The surface this antibody Fv covers on Arabidopsis thaliana (6-4) DNA photolyase lies in the photolyase/cryptochrome alpha/beta domain. It consists of strands bearing aromatic and aliphatic side chains, bordered by helices and loops rich in charged residues.

Target sequence: SGSLIWFRKGLRVHDNPALEYASKGSEFMYPVFVIDPHYMESDPSAFSPGSSRAGVNRIRFLLESLKDLDSSLKKLGSRLLVFKGEPGEVLVRCLQEWKVKRLCFEYDTDPYYQALDVKVKDYASSTGVEVFSPVSHTL

Starting binder: VH: EVQLVESGAEVKKPGSSVKVSCKASGYTFTSYFMHWVRQAPGQGLEWMGGIIPVDGNTYYAQKFQGRVTITADESTSTAYMELSSLRSEDTAVYYCARVPPGGNFPFDVWGQGTTVTVSS VL: QSALTQPASVSGSLGQSVTISCTGTSSNKFIIQYFSWYQQHPGKAPNLMIYEDDRSSGVSNRFSGSKSGNTASLTISGLQAEDEADYYCSSPESILRFVFGGGTKLTVL

Residues are numbered sequentially along each chain, without an antibody numbering scheme. All structures and binding effects here are computed rather than measured, so they may be mistaken. Each trial mutates the template, meaning the best design so far, and its mutations are dropped unless the variant becomes the new template.

## Trial 1: CDR-L1

Q: What happens to binding when the binder carries light-chain Tyr34 to Ile?

A: Binding probably deteriorates sharply. The tyrosine rests against target Asp70 and Arg79 and hydrogen-bonds to Asp70 and the Leu80 backbone. Isoleucine has neither the reach nor the hydroxyl, which may explain why the variant cannot be placed reliably on the target.

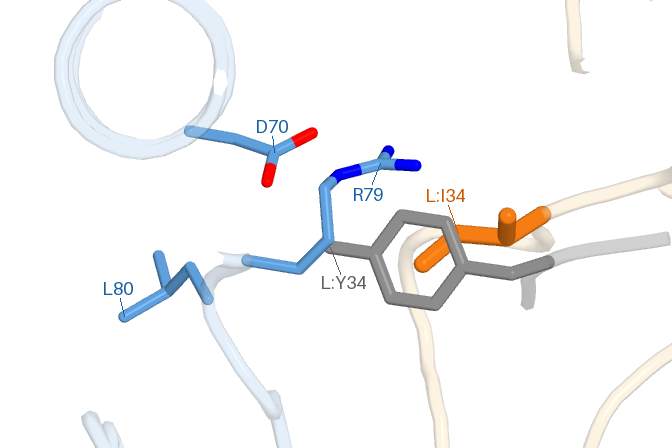
Light-chain Tyr34 (gray) to Ile (orange), with target Asp70, Arg79 and Leu80 (blue). Each close-up shows one of several predicted models, with close polar atoms joined by dashes; the text counts only contacts that most of the models share.

## Trial 2: CDR-H1 and H2

Q: How does a variant with heavy-chain Phe33 to Met, Val54 to Asn and Asn57 to Glu fare against the template?

A: It is predicted to fare far worse. In the template, heavy-chain Phe33 and Val54 both touch target Phe28, while heavy-chain Asn57 grazes target Lys99. Poorer hydrophobic cover for Phe28 is plausible, but the variant's position is uncertain and no mutation is isolated.

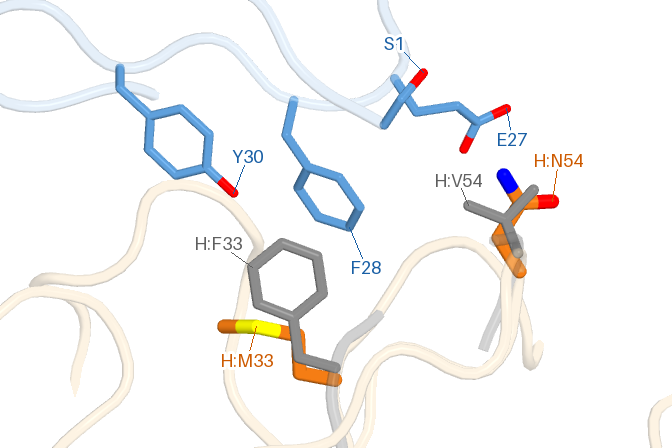
Heavy-chain Val54 to Asn and Phe33 to Met, with target Glu27, Phe28 and Tyr30.

## Trial 3: CDR-H3

Q: Heavy-chain Gly102 to Trp: good idea or bad?

A: Bad idea; predicted binding drops steeply. The glycine only brushes target Met29 and Tyr30, and with tryptophan no dependable binding arrangement emerges. There may be too little room for so large a ring.

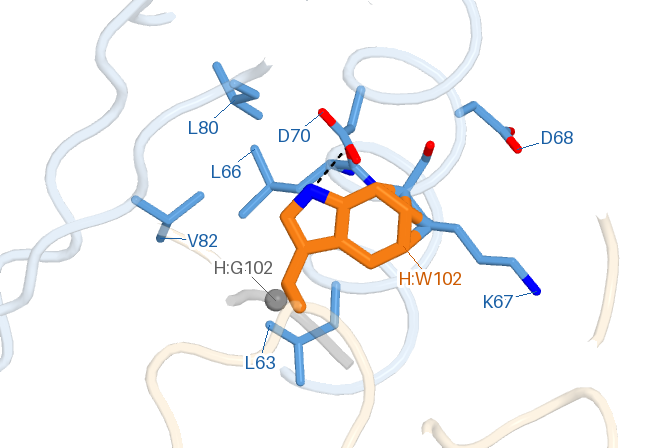
Heavy-chain Gly102 to Trp, with the template superimposed on the variant and target Leu66, Asp70 and Leu80 shown.

## Trial 4: CDR-L1

Q: Does light-chain Phe30 to Trp damage the interface?

A: No, it likely benefits binding slightly, and this variant becomes the template. Phenylalanine lies against target Phe83; tryptophan keeps that contact and also reaches target Leu81. The broader ring seems to cover more of this hydrophobic strand.

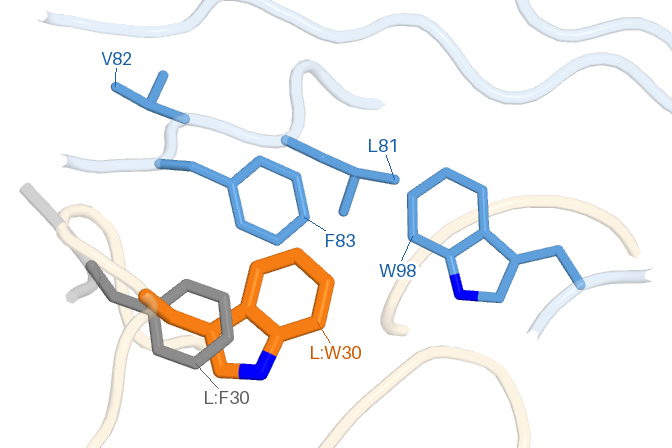
Light-chain Phe30 to Trp, with target Leu81 and Phe83.

## Trial 5: CDR-L1 and L3

Q: Do light-chain Asn28 to Asp, Lys29 to Phe and Leu96 to Phe harm binding?

A: They don't; predicted binding improves, and all three enter the template. Light-chain Lys29 holds a positive charge near target Arg93. Phenylalanine removes that likely repulsion, nestles against target Phe83, Val90 and Arg93, and forms a backbone hydrogen bond with target Lys84.

Light-chain Phe96 engages target Tyr30 and Trp98, where leucine only skims Tyr30. Light-chain position 28 goes from no steady contact to grazing target Lys84. The new rings are plausible contributors, but the credit cannot be divided.

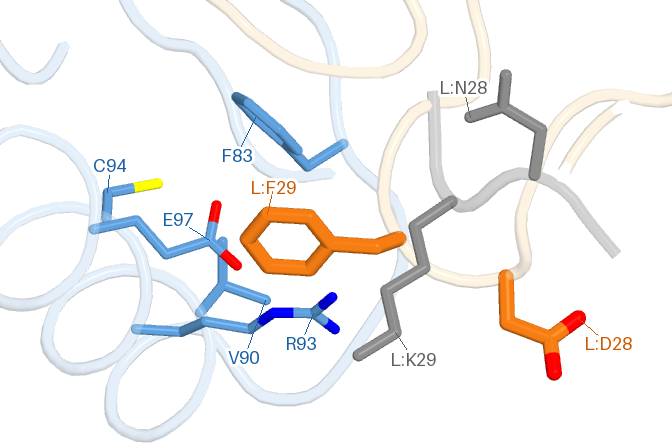
Light-chain Lys29 to Phe and Asn28 to Asp, with target Phe83, Val90 and Arg93.

## Trial 6: Both chains

Q: Do heavy-chain Phe33 to Leu and Tyr59 to Trp, with light-chain Phe29 to Tyr, make a weaker or stronger partner?

A: Apparently neither, by prediction. Heavy-chain Leu33 still meets target Phe28. Heavy-chain Trp59 shifts a hydrogen bond from the backbone of target Trp98 to that of Glu97 and leans on Trp98 and Lys99. Light-chain Tyr29 keeps its predecessor's contacts except target Val90. These and other gains and losses may cancel.

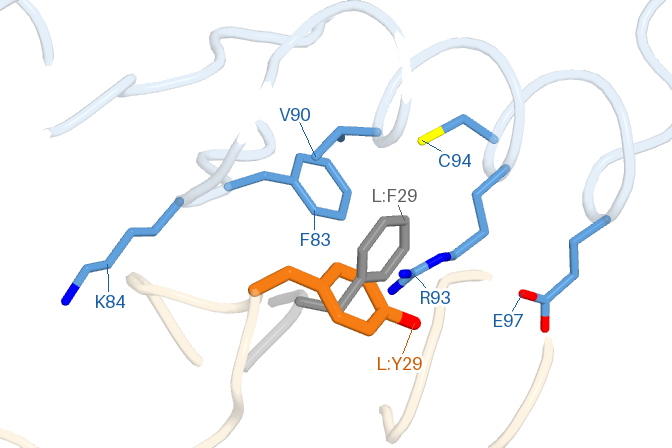
Light-chain Phe29 to Tyr, with target Phe83, Val90 and Arg93.

## Trial 7: CDR-L1 and L3

Q: What happens with light-chain Phe29 to Lys and Glu93 to Asp?

A: Predicted binding stays about level. Lysine still touches target Phe83, but loses the Val90 contact and Lys84 backbone bond and brings like charge near Arg93. Neither acid at light-chain position 93 steadily meets the target. The contacts do not explain this tolerance.

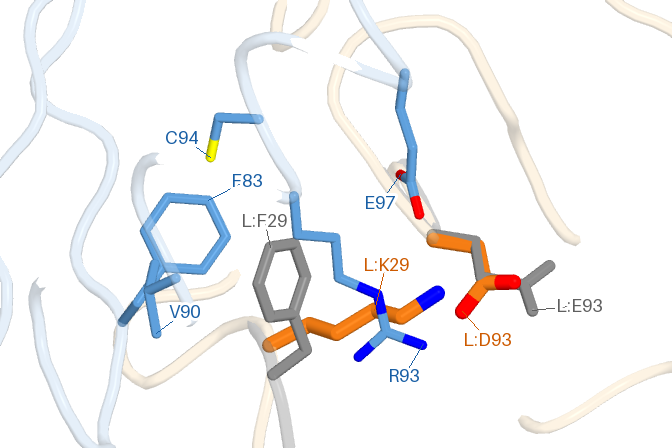
Light-chain Phe29 to Lys and Glu93 to Asp, with target Phe83, Val90 and Arg93.

## Trial 8: CDR-L1

Q: How does the light-chain Ile31 to Met variant compare with the template?

A: It probably fares worse, though the prediction is uncertain. Isoleucine lies along target Val82, Phe83 and Lys84, bonding backbone to backbone with Val82. Methionine retains only the Phe83 contact. A beta-branched side chain may hold the loop against this strand better than a flexible one.

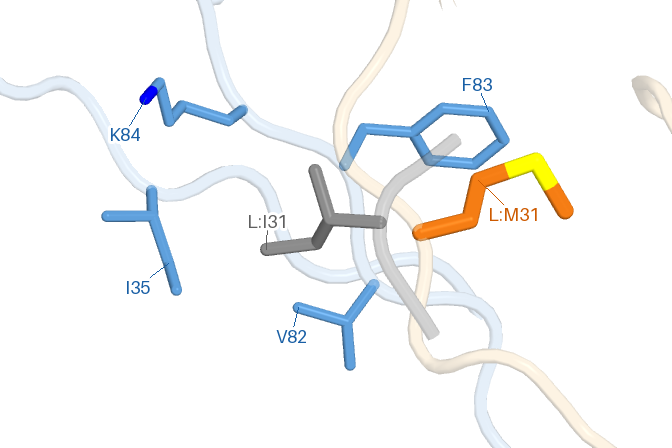
Light-chain Ile31 to Met, with target Val82, Phe83 and Lys84.

## Trial 9: CDR-H3 and L1

Q: Heavy-chain Asn104 to Arg, with light-chain Phe29 to Asp and Trp30 to Phe: good idea or bad?

A: Bad idea; computed binding falls a long way. Heavy-chain Arg104 keeps contact with target Arg79 but brings positive charge near target Lys74, and heavy-chain Phe105 loses target Ser78 and Arg79.

Light-chain Asp29 gains a salt bridge to target Arg93 while giving up Phe83, Val90 and the Lys84 bond, and light-chain position 30 no longer reaches target Leu81. The salt bridge seemingly cannot offset the combined losses.

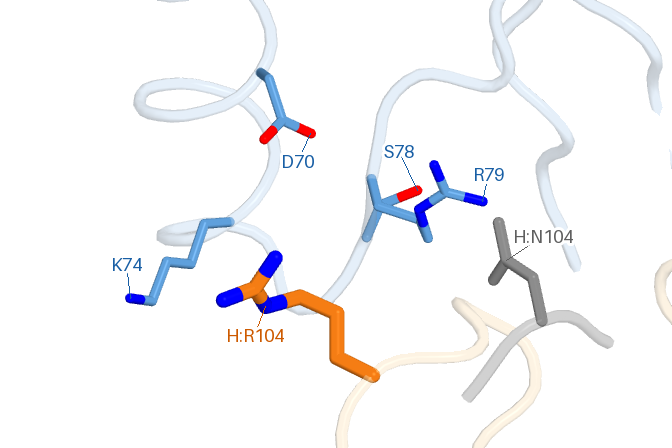
Heavy-chain Asn104 to Arg, with the template superimposed on the variant and target Lys74, Ser78 and Arg79 shown.

## Trial 10: CDR-L3

Q: Does light-chain Phe96 to Tyr damage the interface?

A: Yes, binding is expected to suffer. Phenylalanine spans target Tyr30 and Trp98. Tyrosine adds a hydrogen bond to Tyr30 but loses Trp98, and light-chain Tyr34 loses its bond to target Asp70. Accommodating the hydroxyl may pull the ring out of a better hydrophobic fit.

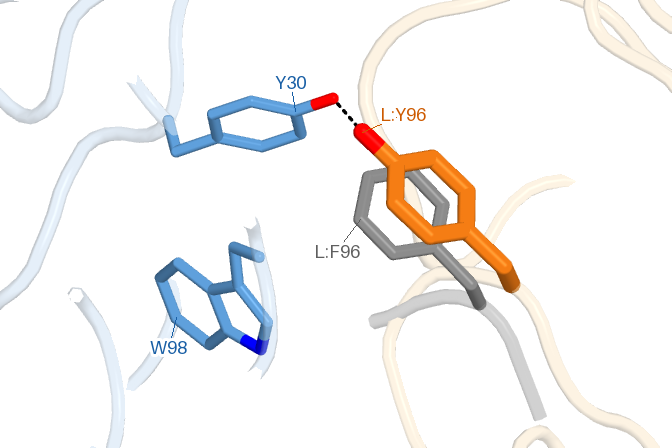
Light-chain Phe96 to Tyr, with target Tyr30 and Trp98.

## Trial 11: Both chains

Q: Do heavy-chain Phe33 to Trp and Tyr59 to Gln, with light-chain Asp54 to Gln, harm binding?

A: They do; predicted binding suffers badly, and no trustworthy complex emerges. In the template, heavy-chain Phe33 touches target Phe28, heavy-chain Tyr59 bonds to the target Trp98 backbone, and light-chain Asp54 forms a salt bridge with target Lys74. Added bulk, a lost ring or lost charge could each be responsible.

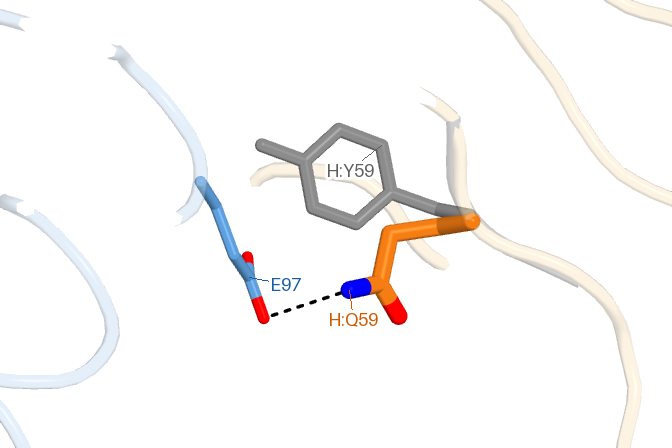
Heavy-chain Tyr59 to Gln, with the template superimposed on the variant and target Glu97 shown.

## Trial 12: CDR-H3 and L3

Q: Is a variant with heavy-chain Gly102 to Ser and light-chain Ile95 to Pro a weaker or stronger partner?

A: Stronger, the prediction suggests, and it becomes the template. Serine keeps glycine's glancing contact with target Tyr30 and also brushes Gly77 and Ser78. Proline meets target Tyr30, Leu81 and Trp98, just as isoleucine does. Such similar contacts explain little, though either mutation might steady its loop.

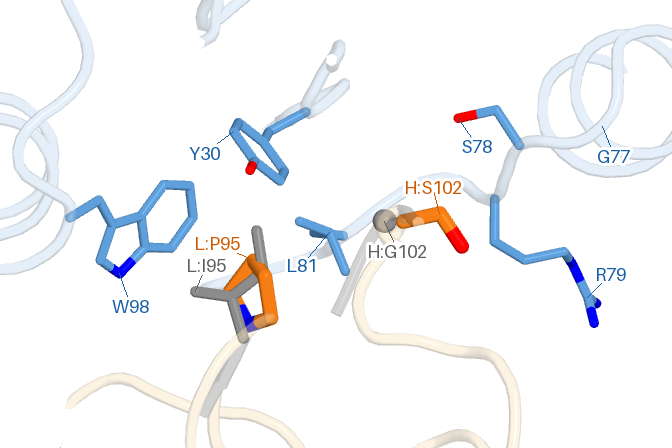
Light-chain Ile95 to Pro and heavy-chain Gly102 to Ser, with target Tyr30, Ser78, Leu81 and Trp98.

## Trial 13: CDR-L1 and L3

Q: What happens when the binder carries light-chain Phe29 to Lys and Phe96 to Ile?

A: Modelled binding deteriorates greatly. Lysine loses target Val90 and the Lys84 backbone bond, and faces Arg93 with like charge. Isoleucine keeps target Trp98 but loses Tyr30. Since the lysine is tolerated in trial 7, suspicion falls on the isoleucine, although the template and accompanying mutation differ there.

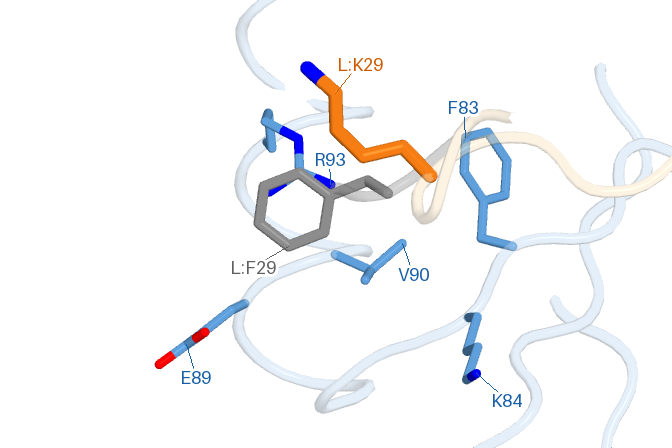
Light-chain Phe29 to Lys, with target Lys84, Val90 and Arg93.

## Trial 14: CDR-L3

Q: How does light-chain Phe96 to Gly fare against the template?

A: Far worse, as modelled. Without the ring, contact with target Tyr30 disappears and Trp98 is hardly touched. Light-chain Tyr34 also loses its bond to target Asp70 and its contact with Arg79. This single mutation supports the idea that the phenyl ring anchors the loop.

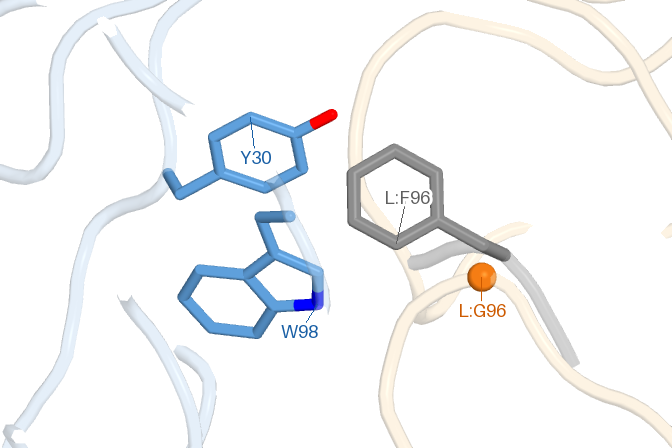
Light-chain Phe96 to Gly, with target Tyr30 and Trp98.

## Trial 15: CDR-L1

Q: Light-chain Gln33 to Val: good idea or bad?

A: Neither, really. Predicted binding holds steady, so glutamine stays. Neither side chain makes lasting contact with the target, which probably explains the indifference, although light-chain Ile31 picks up target Ile35.

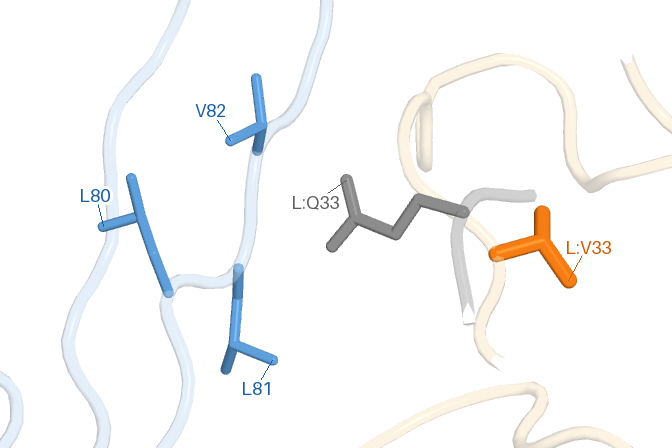
Light-chain Gln33 to Val, with target Leu80, Leu81 and Val82.

## The resulting design

The best design comes from trial 12 and is predicted to bind far better than the starting binder. It carries heavy-chain Gly102 to Ser and light-chain Asn28 to Asp, Lys29 to Phe, Phe30 to Trp, Ile95 to Pro and Leu96 to Phe.

Final binder: VH: EVQLVESGAEVKKPGSSVKVSCKASGYTFTSYFMHWVRQAPGQGLEWMGGIIPVDGNTYYAQKFQGRVTITADESTSTAYMELSSLRSEDTAVYYCARVPPSGNFPFDVWGQGTTVTVSS VL: QSALTQPASVSGSLGQSVTISCTGTSSDFWIIQYFSWYQQHPGKAPNLMIYEDDRSSGVSNRFSGSKSGNTASLTISGLQAEDEADYYCSSPESPFRFVFGGGTKLTVL

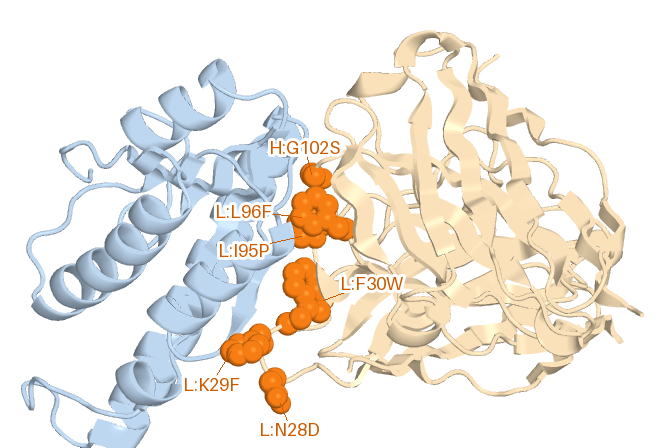
The final complex, with the target pale blue, the binder pale orange and side chains that differ from the start as orange spheres.

## What this target wants

The predictions favor hydrophobic cover for target Tyr30, Leu81, Phe83 and Trp98. The clearest preference is phenylalanine at light-chain position 96, where tyrosine and glycine both do worse. Light-chain Trp30 helps slightly, and Ile31 is probably preferable to methionine. Light-chain Phe29 fits beside target Arg93, though tyrosine and lysine are tolerated in some combinations. Light-chain Pro95 and a small serine at heavy-chain position 102 are favored as a pair.

At the polar border, the predictions favor keeping light-chain Tyr34 against target Asp70 and Leu80. The best design also retains light-chain Asp54 opposite target Lys74, heavy-chain Phe105 on target Arg79, and hydrophobic heavy-chain Phe33, Ile52 and Val54 around target Phe28, though none is tested alone.

The predictions disfavor great bulk at heavy-chain position 102 and, less certainly, positive charge near target Lys74. They also warn against trading hydrophobic contact for a new hydrogen bond or salt bridge.